# Fitting a minibinder to a sigma-70 family factor

How can a small protein cover a greasy surface while accommodating the charges around it? This site, on a sigma-70 family RNA polymerase sigma factor from Planctomycetota, posed that problem. Its helices presented leucine, methionine and tryptophan beside lysine, arginine and glutamate, and a loop rich in proline and glycine lay nearby. All structures and binding outcomes here were computed, and none was measured experimentally.

Target sequence: MVEERLLILRFKRGSPQALRRIYDKYKVELLKLATVLLGDGNAAEDIVHDVFVAFAGSAERIKLTGSLRSYLTTSAVNRVRNHRRNNHRHGGISPEDASLPPSGGPGPAQWAILSEQLALLAEALQQLPYEQREALSLRMEMDMSFRQIAAVQHVPLNTAKGRYRYGMERLRSLLNSEVRQCDPQTT

Starting binder, 64 residues with two helices: MRRRRDDDDDDDDEFNAKMLKMARNFQVAMKALKKKGSSPTTKPLIPKLDFFIKILLYFVISSR

Co-folded model of the target and the binder:
Amino acid sequence: MVEERLLILRFKRGSPQALRRIYDKYKVELLKLATVLLGDGNAAEDIVHDVFVAFAGSAERIKLTGSLRSYLTTSAVNRVRNHRRNNHRHGGISPEDASLPPSGGPGPAQWAILSEQLALLAEALQQLPYEQREALSLRMEMDMSFRQIAAVQHVPLNTAKGRYRYGMERLRSLLNSEVRQCDPQTT
Amino acid sequence: MRRRRDDDDDDDDEFNAKMLKMARNFQVAMKALKKKGSSPTTKPLIPKLDFFIKILLYFVISSR
Repeated sequence: MVEERLLILRFKRGSPQALRRIYDKYKVELLKLATVLLGDGNAAEDIVHDVFVAFAGSAERIKLTGSLRSYLTTSAVNRVRNHRRNNHRHGGISPEDASLPPSGGPGPAQWAILSEQLALLAEALQQLPYEQREALSLRMEMDMSFRQIAAVQHVPLNTAKGRYRYGMERLRSLLNSEVRQCDPQTT
Repeated sequence: MRRRRDDDDDDDDEFNAKMLKMARNFQVAMKALKKKGSSPTTKPLIPKLDFFIKILLYFVISSR
């Protein structure tokens, strides 16, 4: 869109308002993406902060061959990958972490079922190759096209499509198998 | 769909119903967590719930 191109040009010319608008436009999406990939909201906030600090400092050097969304998302994904390598835990949500029932929500028994279902979904996601989990997250959280996902992952379009399709198909298969097994109390 | 060679069709309907119910429960939990505000243990739950809700609904809508 012409609006984003003008925003980038103003940013490169040092406009603080342009930087703020870029930050406001992408902060929440990048935070959701990093949180889902990391499972740690504080680490995700630090990653997004570092993305924008680096972006602001690169205004004169930056050459956008693709979209701004792809550039910022690639920066976030690279930092997530580095953080994952430094963090040895692959965190699902443990039942103990979810033991405090939310106000106005499900009671303790219902919360236990919810926590088990969350753990199931988190475990299924962990069984995907990371690049497929990335592709799913970029599609679902960033609302990216496959062309944009391919740019973020530095792969051909068909590879990005394949990562998404295989990831969704594998996830569906794992959940279908696990959902049947996780309902033993109904007879 | 009980006569189709693809026996997943009946499983898909049951699967999609369970996914929809799970997504609904996650939506209720996410709204409750947002009302309580964030804590270190619940702060990462909201984005994960949001992500899983999207995936679960995608299965219901896109698989037919």

Each variant was made from the best design up to that point, called the current lead, and compared with it. All mutations were in the binder.

## Contacts with the target's glycines and prolines

With P44I, the predicted affinity of the binder for the target rose. In the binder's second helix, P44 had only grazed target T35, whereas I44 packed against target G41 and E96. Isoleucine reaches farther than proline, and glycine leaves its backbone accessible, so closer packing was a plausible cause. The mutation was kept.

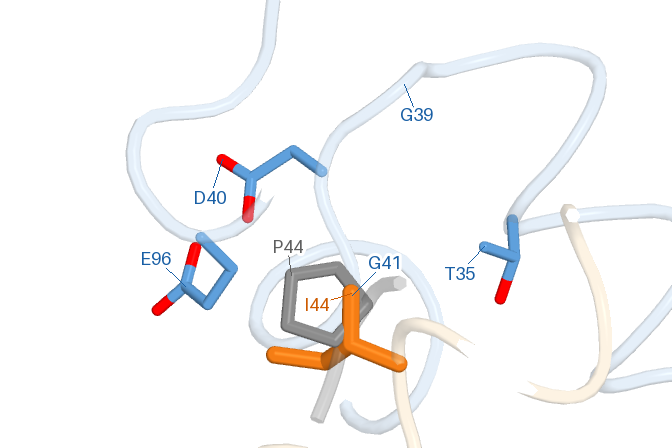
P44I near target T35, G41 and E96, with the old side chain in gray, the new one in orange and target residues in blue. Each close-up shows one of several predicted models, with close polar atoms joined by dashes; a bond that most other predictions lack is treated as absent in the text.

The binder was next changed by K18R/L33Y, and modelled binding was enhanced. In the first helix, R18 retained the lysine's contact with target V179 and added a hydrogen bond to target N176. Binder L33 had lacked a steady partner in the current lead, but Y33 lay against target loop residues P102, G105 and P106, a surface well suited to a flat ring. The gain came despite the loss of salt bridges from binder D11 and K43 to target R180 and E45, respectively. Both mutations were carried forward, although this variant could not divide the credit.

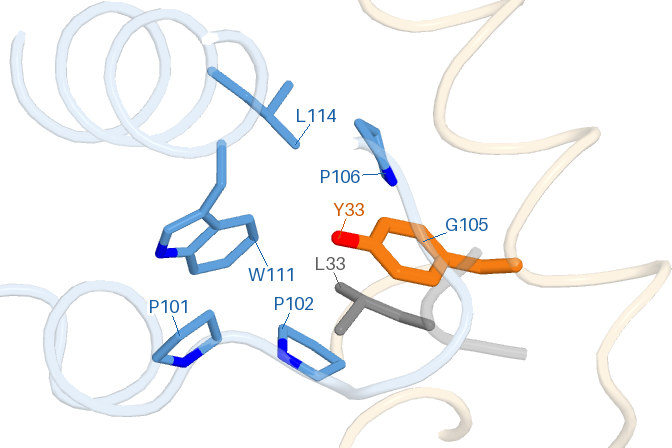
L33Y beside target P102, G105, P106 and W111.

## The second helix's aromatic contacts

Carrying K48R/F51Y/F59R, the binder was predicted to bind far worse than the current lead. No reliable bound arrangement emerged, so there were no new contacts to read. Previously, binder K48 had had no regular partner, F51 had rested on target V36, L125 and E141, and F59 on target M168, L171 and R172. An arginine at 59 might have brought charge onto a nonpolar patch beside another arginine, but no single mutation could be blamed. All three were discarded.

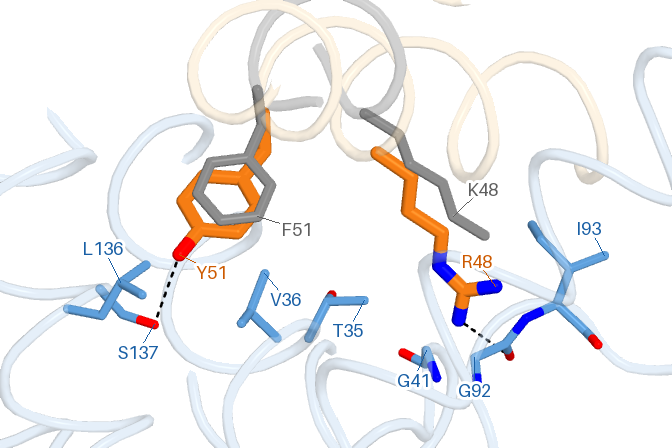
F51Y and K48R with target T35, V36, I93, L136 and S137.

## The target loop and the binder's tail

Against the target, the Y33A variant performed worse in the prediction than the current lead. Alanine kept none of the tyrosine's contacts with target P102, G105 and P106, and the binder shifted. New contacts, including a salt bridge from binder K54 to target E141, evidently did not compensate. A methyl group was probably too small to keep this end of the helix seated, and Y33 stayed.

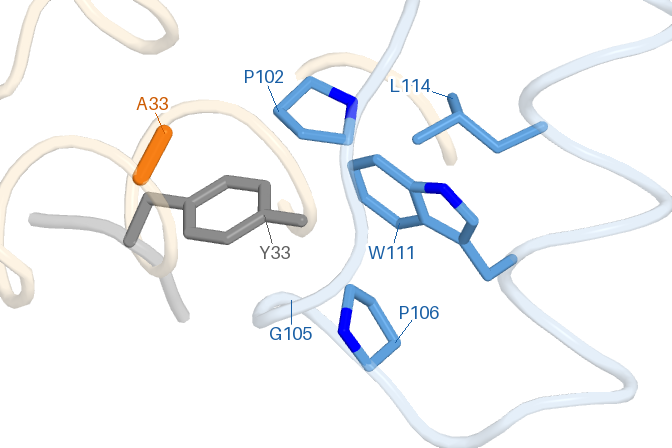
Y33A facing target P102, G105 and P106.

The R3E variant showed essentially unchanged predicted binding. Neither side chain, in the binder's N-terminal tail, made lasting contact with the target, which probably explained why even a charge reversal mattered so little. It was not adopted.

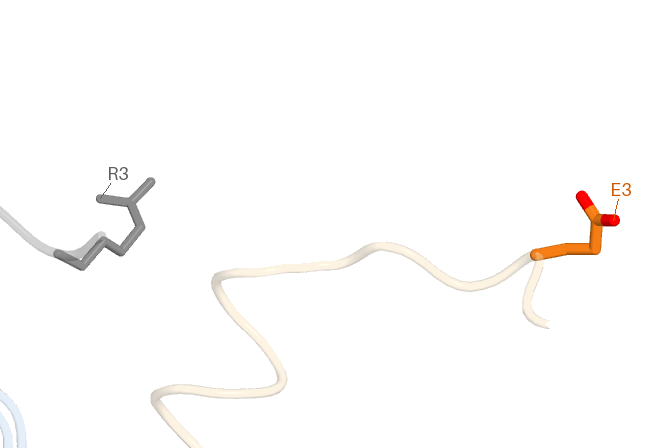
R3E, with the old binder laid onto the new pose and no target residue near enough to draw.

## The leucine-rich helical surface

The F52Y variant was a keeper, expected to bind the target better. On the second helix, the ring remained against target L118, L121 and L125, while its packing with target A122 lapsed. Other contacts rearranged: binder M19 reached target L175 and binder K54 hydrogen-bonded to the backbone of target M140, while binder L49 and L56 lost leucine contacts. The added hydroxyl had no evident partner in this model, so the benefit may have come from a subtle reseating.

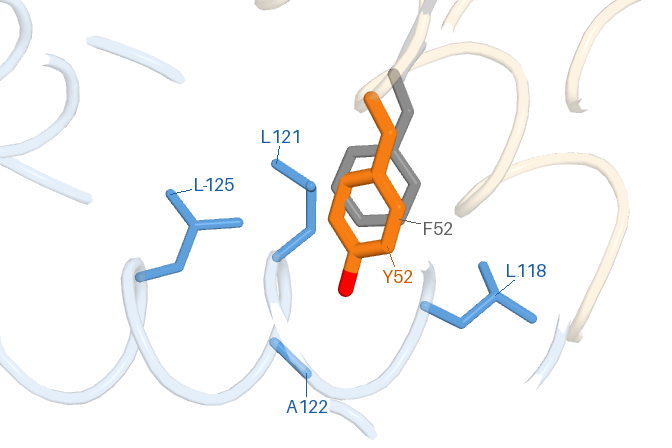
F52Y among target L118, L121, A122 and L125.

With F15E, computed affinity fell. On the first helix, F15 had covered target R172, L175 and N176. Glutamate still touched target N176, hydrogen-bonded to it and formed a salt bridge with target R180, but gave up the other packing. Polar groups must shed water to pair, and these pairs apparently repaid less than the buried ring had. F15 was retained.

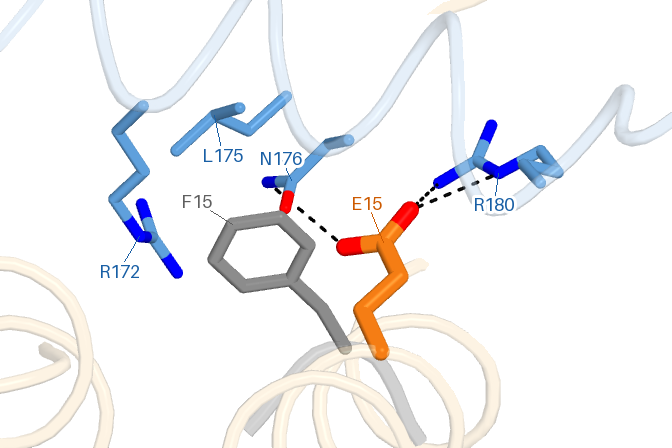
F15E with target R172, L175, N176 and R180.

Changing the binder by F59Y had no appreciable net effect on modelled binding. The ring still lay on target M168 and R172, and the tyrosine hydrogen-bonded to their backbones, but contact with target L171 disappeared. Binder R18 also left target V179. The gains and losses may have cancelled, and the current lead kept F59.

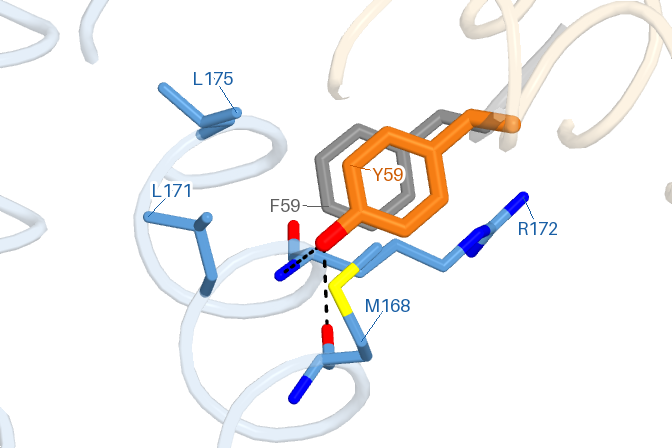
F59Y beside target M168, L171, R172 and L175.

Carrying F26R, the binder was expected to bind far worse than the current lead. F26 had extended from the first helix onto target L114, Q117, L118 and L121, and with arginine there the binder could not be placed with confidence. Leucines offer a charged group nothing to replace its surrounding water, so the mutation probably both removed an anchor and penalized burial. It was rejected.

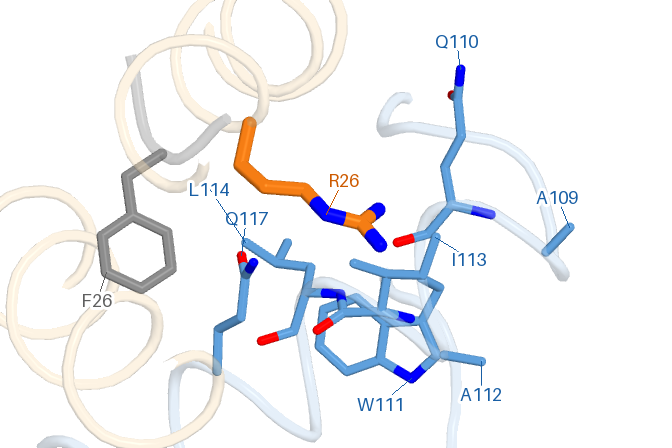
The F26R variant laid onto the earlier design's pose, near target W111, I113, L114 and Q117.

Against the target, the L45M/Y52F variant had poorer predicted performance than the current lead. On the second helix, L45 had packed against target W111 and L118, whereas methionine merely brushed L118. Binder F52 met the same target leucines as Y52. Undoing the earlier favorable F52Y probably contributed, and looser packing at 45 may have too, but L45M was not tested alone. Neither mutation was kept.

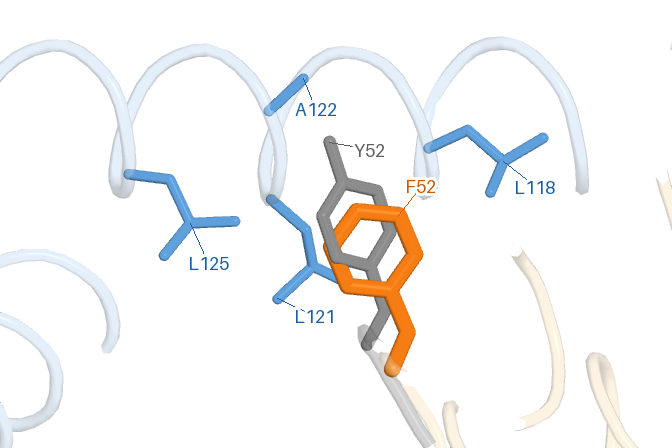
Y52F against target L118, L121 and L125.

## The target's N-terminal region and the flanks of the site

The K48A variant showed poorer computed binding. Binder K48 now rested against target G39, and alanine exchanged that contact for a faint one with target I93. Binder I55 also lost its packing with target L125, although binder D50 gained a salt bridge to target K32. The lysine's hydrocarbon stem may have supplied useful bulk, but these small changes did not clearly explain the result. The mutation was set aside.

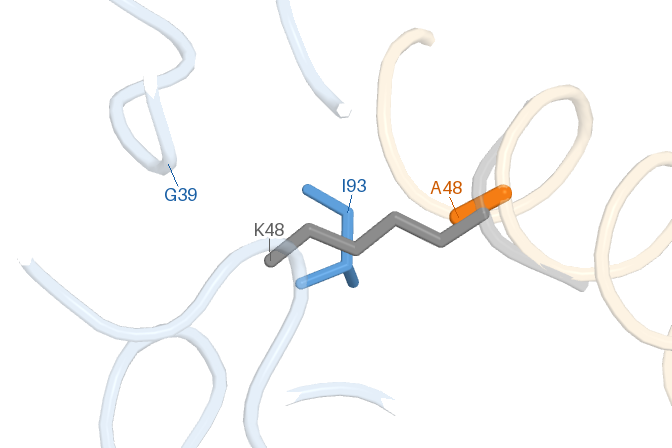
K48A near target G39 and I93.

The G37P/P47Y/K48I variant was one to keep, with stronger predicted binding. Binder P47 had contacted target K32, and Y47 spread across target V28, L31 and K32, where a ring could cover both aliphatic side chains and a lysine stem. Binder I48 only skimmed target T35 and L118. Position 37, in the binder's connecting loop, had no stable target contact before or after. Elsewhere, binder D50 paired with target K32 and binder Y52 hydrogen-bonded to the backbone of target A122, while binder F26 and F51 each lost some packing. Y47 offered the most visible explanation, but moving a proline from helix to loop could also have mattered. All three mutations entered the current lead together.

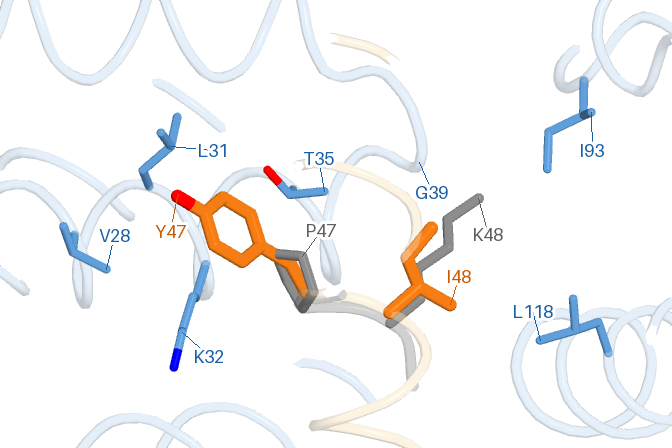
P47Y and K48I with target V28, L31, K32, T35 and L118.

With M1S/Y33L/I44A, predicted affinity stayed about where it was. Binder position 1 remained unengaged. L33 gave up the tyrosine's contacts with the target loop and scarcely reached target W111, while A44 reduced the packing on target G41 to a light touch. A new hydrogen bond from binder N25 to target Q117 and packing of binder A29 on target W111 may have compensated. Thus Y33 and I44 were not indispensable in this setting, though the variant was not adopted.

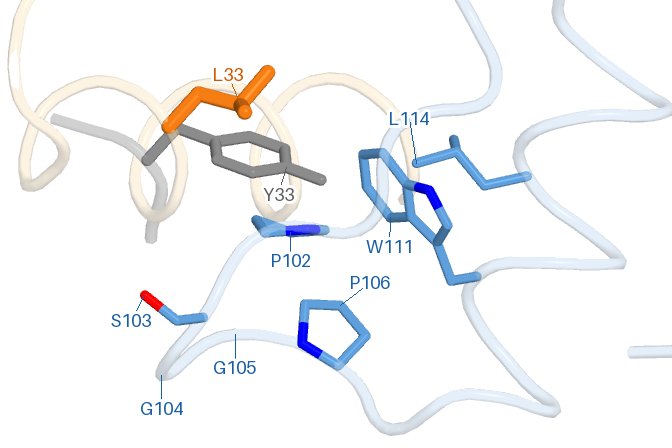
Y33L beside target P102, G104, G105, P106 and W111.

The binder was then changed by A29G/F51A, which impaired modelled binding. Binder A29 had packed against target L114, which glycine hardly reached. Binder F51 had occupied a patch formed by target V36, L136, S137, M140 and E141, whereas alanine contacted only target K32. Losing that broad coverage was a likely cost, but glycine can also destabilize a helix, and the effects were not separated. Both mutations were dropped.

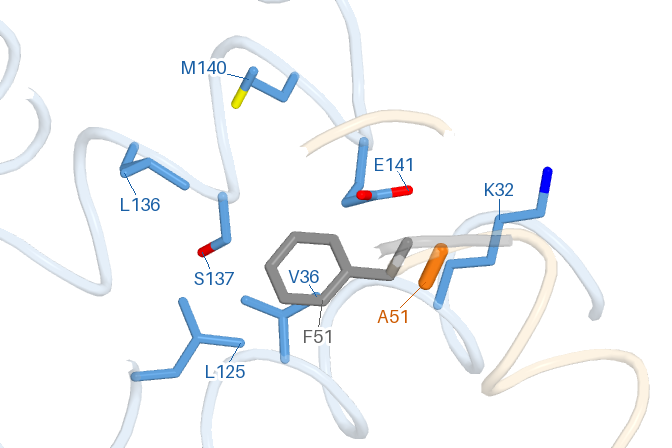
F51A with target K32, V36, L136, M140 and E141.

Carrying A29L/P40V/D50E, the binder was predicted to bind worse than the current lead. L29 kept the contact with target L114 and added target P102, P106 and W111. V40 lightly touched target K27 and L31, where proline had had no steady partner, and E50 lost the aspartate's salt bridge to target K32. The binder shifted, with F26 leaving target L114 and Y33 leaving target G105 and P106. The larger residue at 29 may have displaced its neighbors, although the lost ion pair could also have been responsible. None of these mutations was retained.

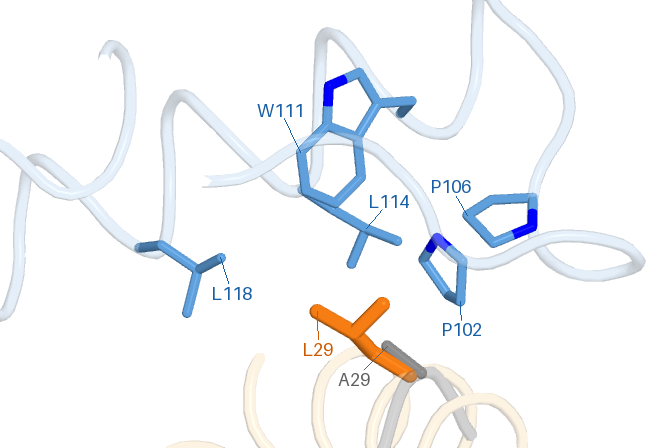
A29L among target P102, P106, W111 and L114.

## The interface as a whole

The best design combined K18R/L33Y/G37P/P44I/P47Y/K48I/F52Y. It was predicted to bind far better than the start, with a confidently modelled interface.

Final binder: MRRRRDDDDDDDDEFNARMLKMARNFQVAMKAYKKKPSSPTTKILIYILDFYIKILLYFVISSR

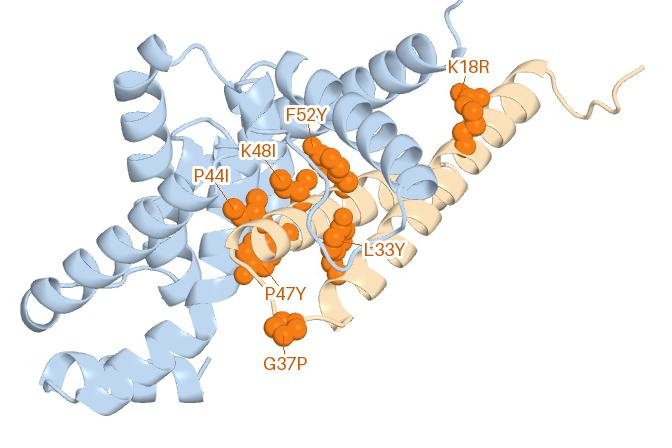
The final complex, with the target in pale blue, the binder in pale orange and side chains that differ from the start as orange spheres.

The predictions favored aromatic side chains spread along both binder helices. On the first, phenylalanine suited position 26, over target L114 and L118, and position 15, over target R172 and L175. On the second, tyrosine was preferred at 52, and either phenylalanine or tyrosine served at 59. Binder F51 and Y47 covered further nonpolar patches, although their support came only from combined mutations, as did that for R18, a small alanine at 29, and D50 opposite target K32.

At the flanks, the predictions favored side chains larger than alanine at binder positions 33 and 48, and isoleucine over proline at 44, with some latitude in the exact residue. They argued against replacing packed rings with charged groups, even where a salt bridge resulted, and against extra contacts that came at the expense of established packing.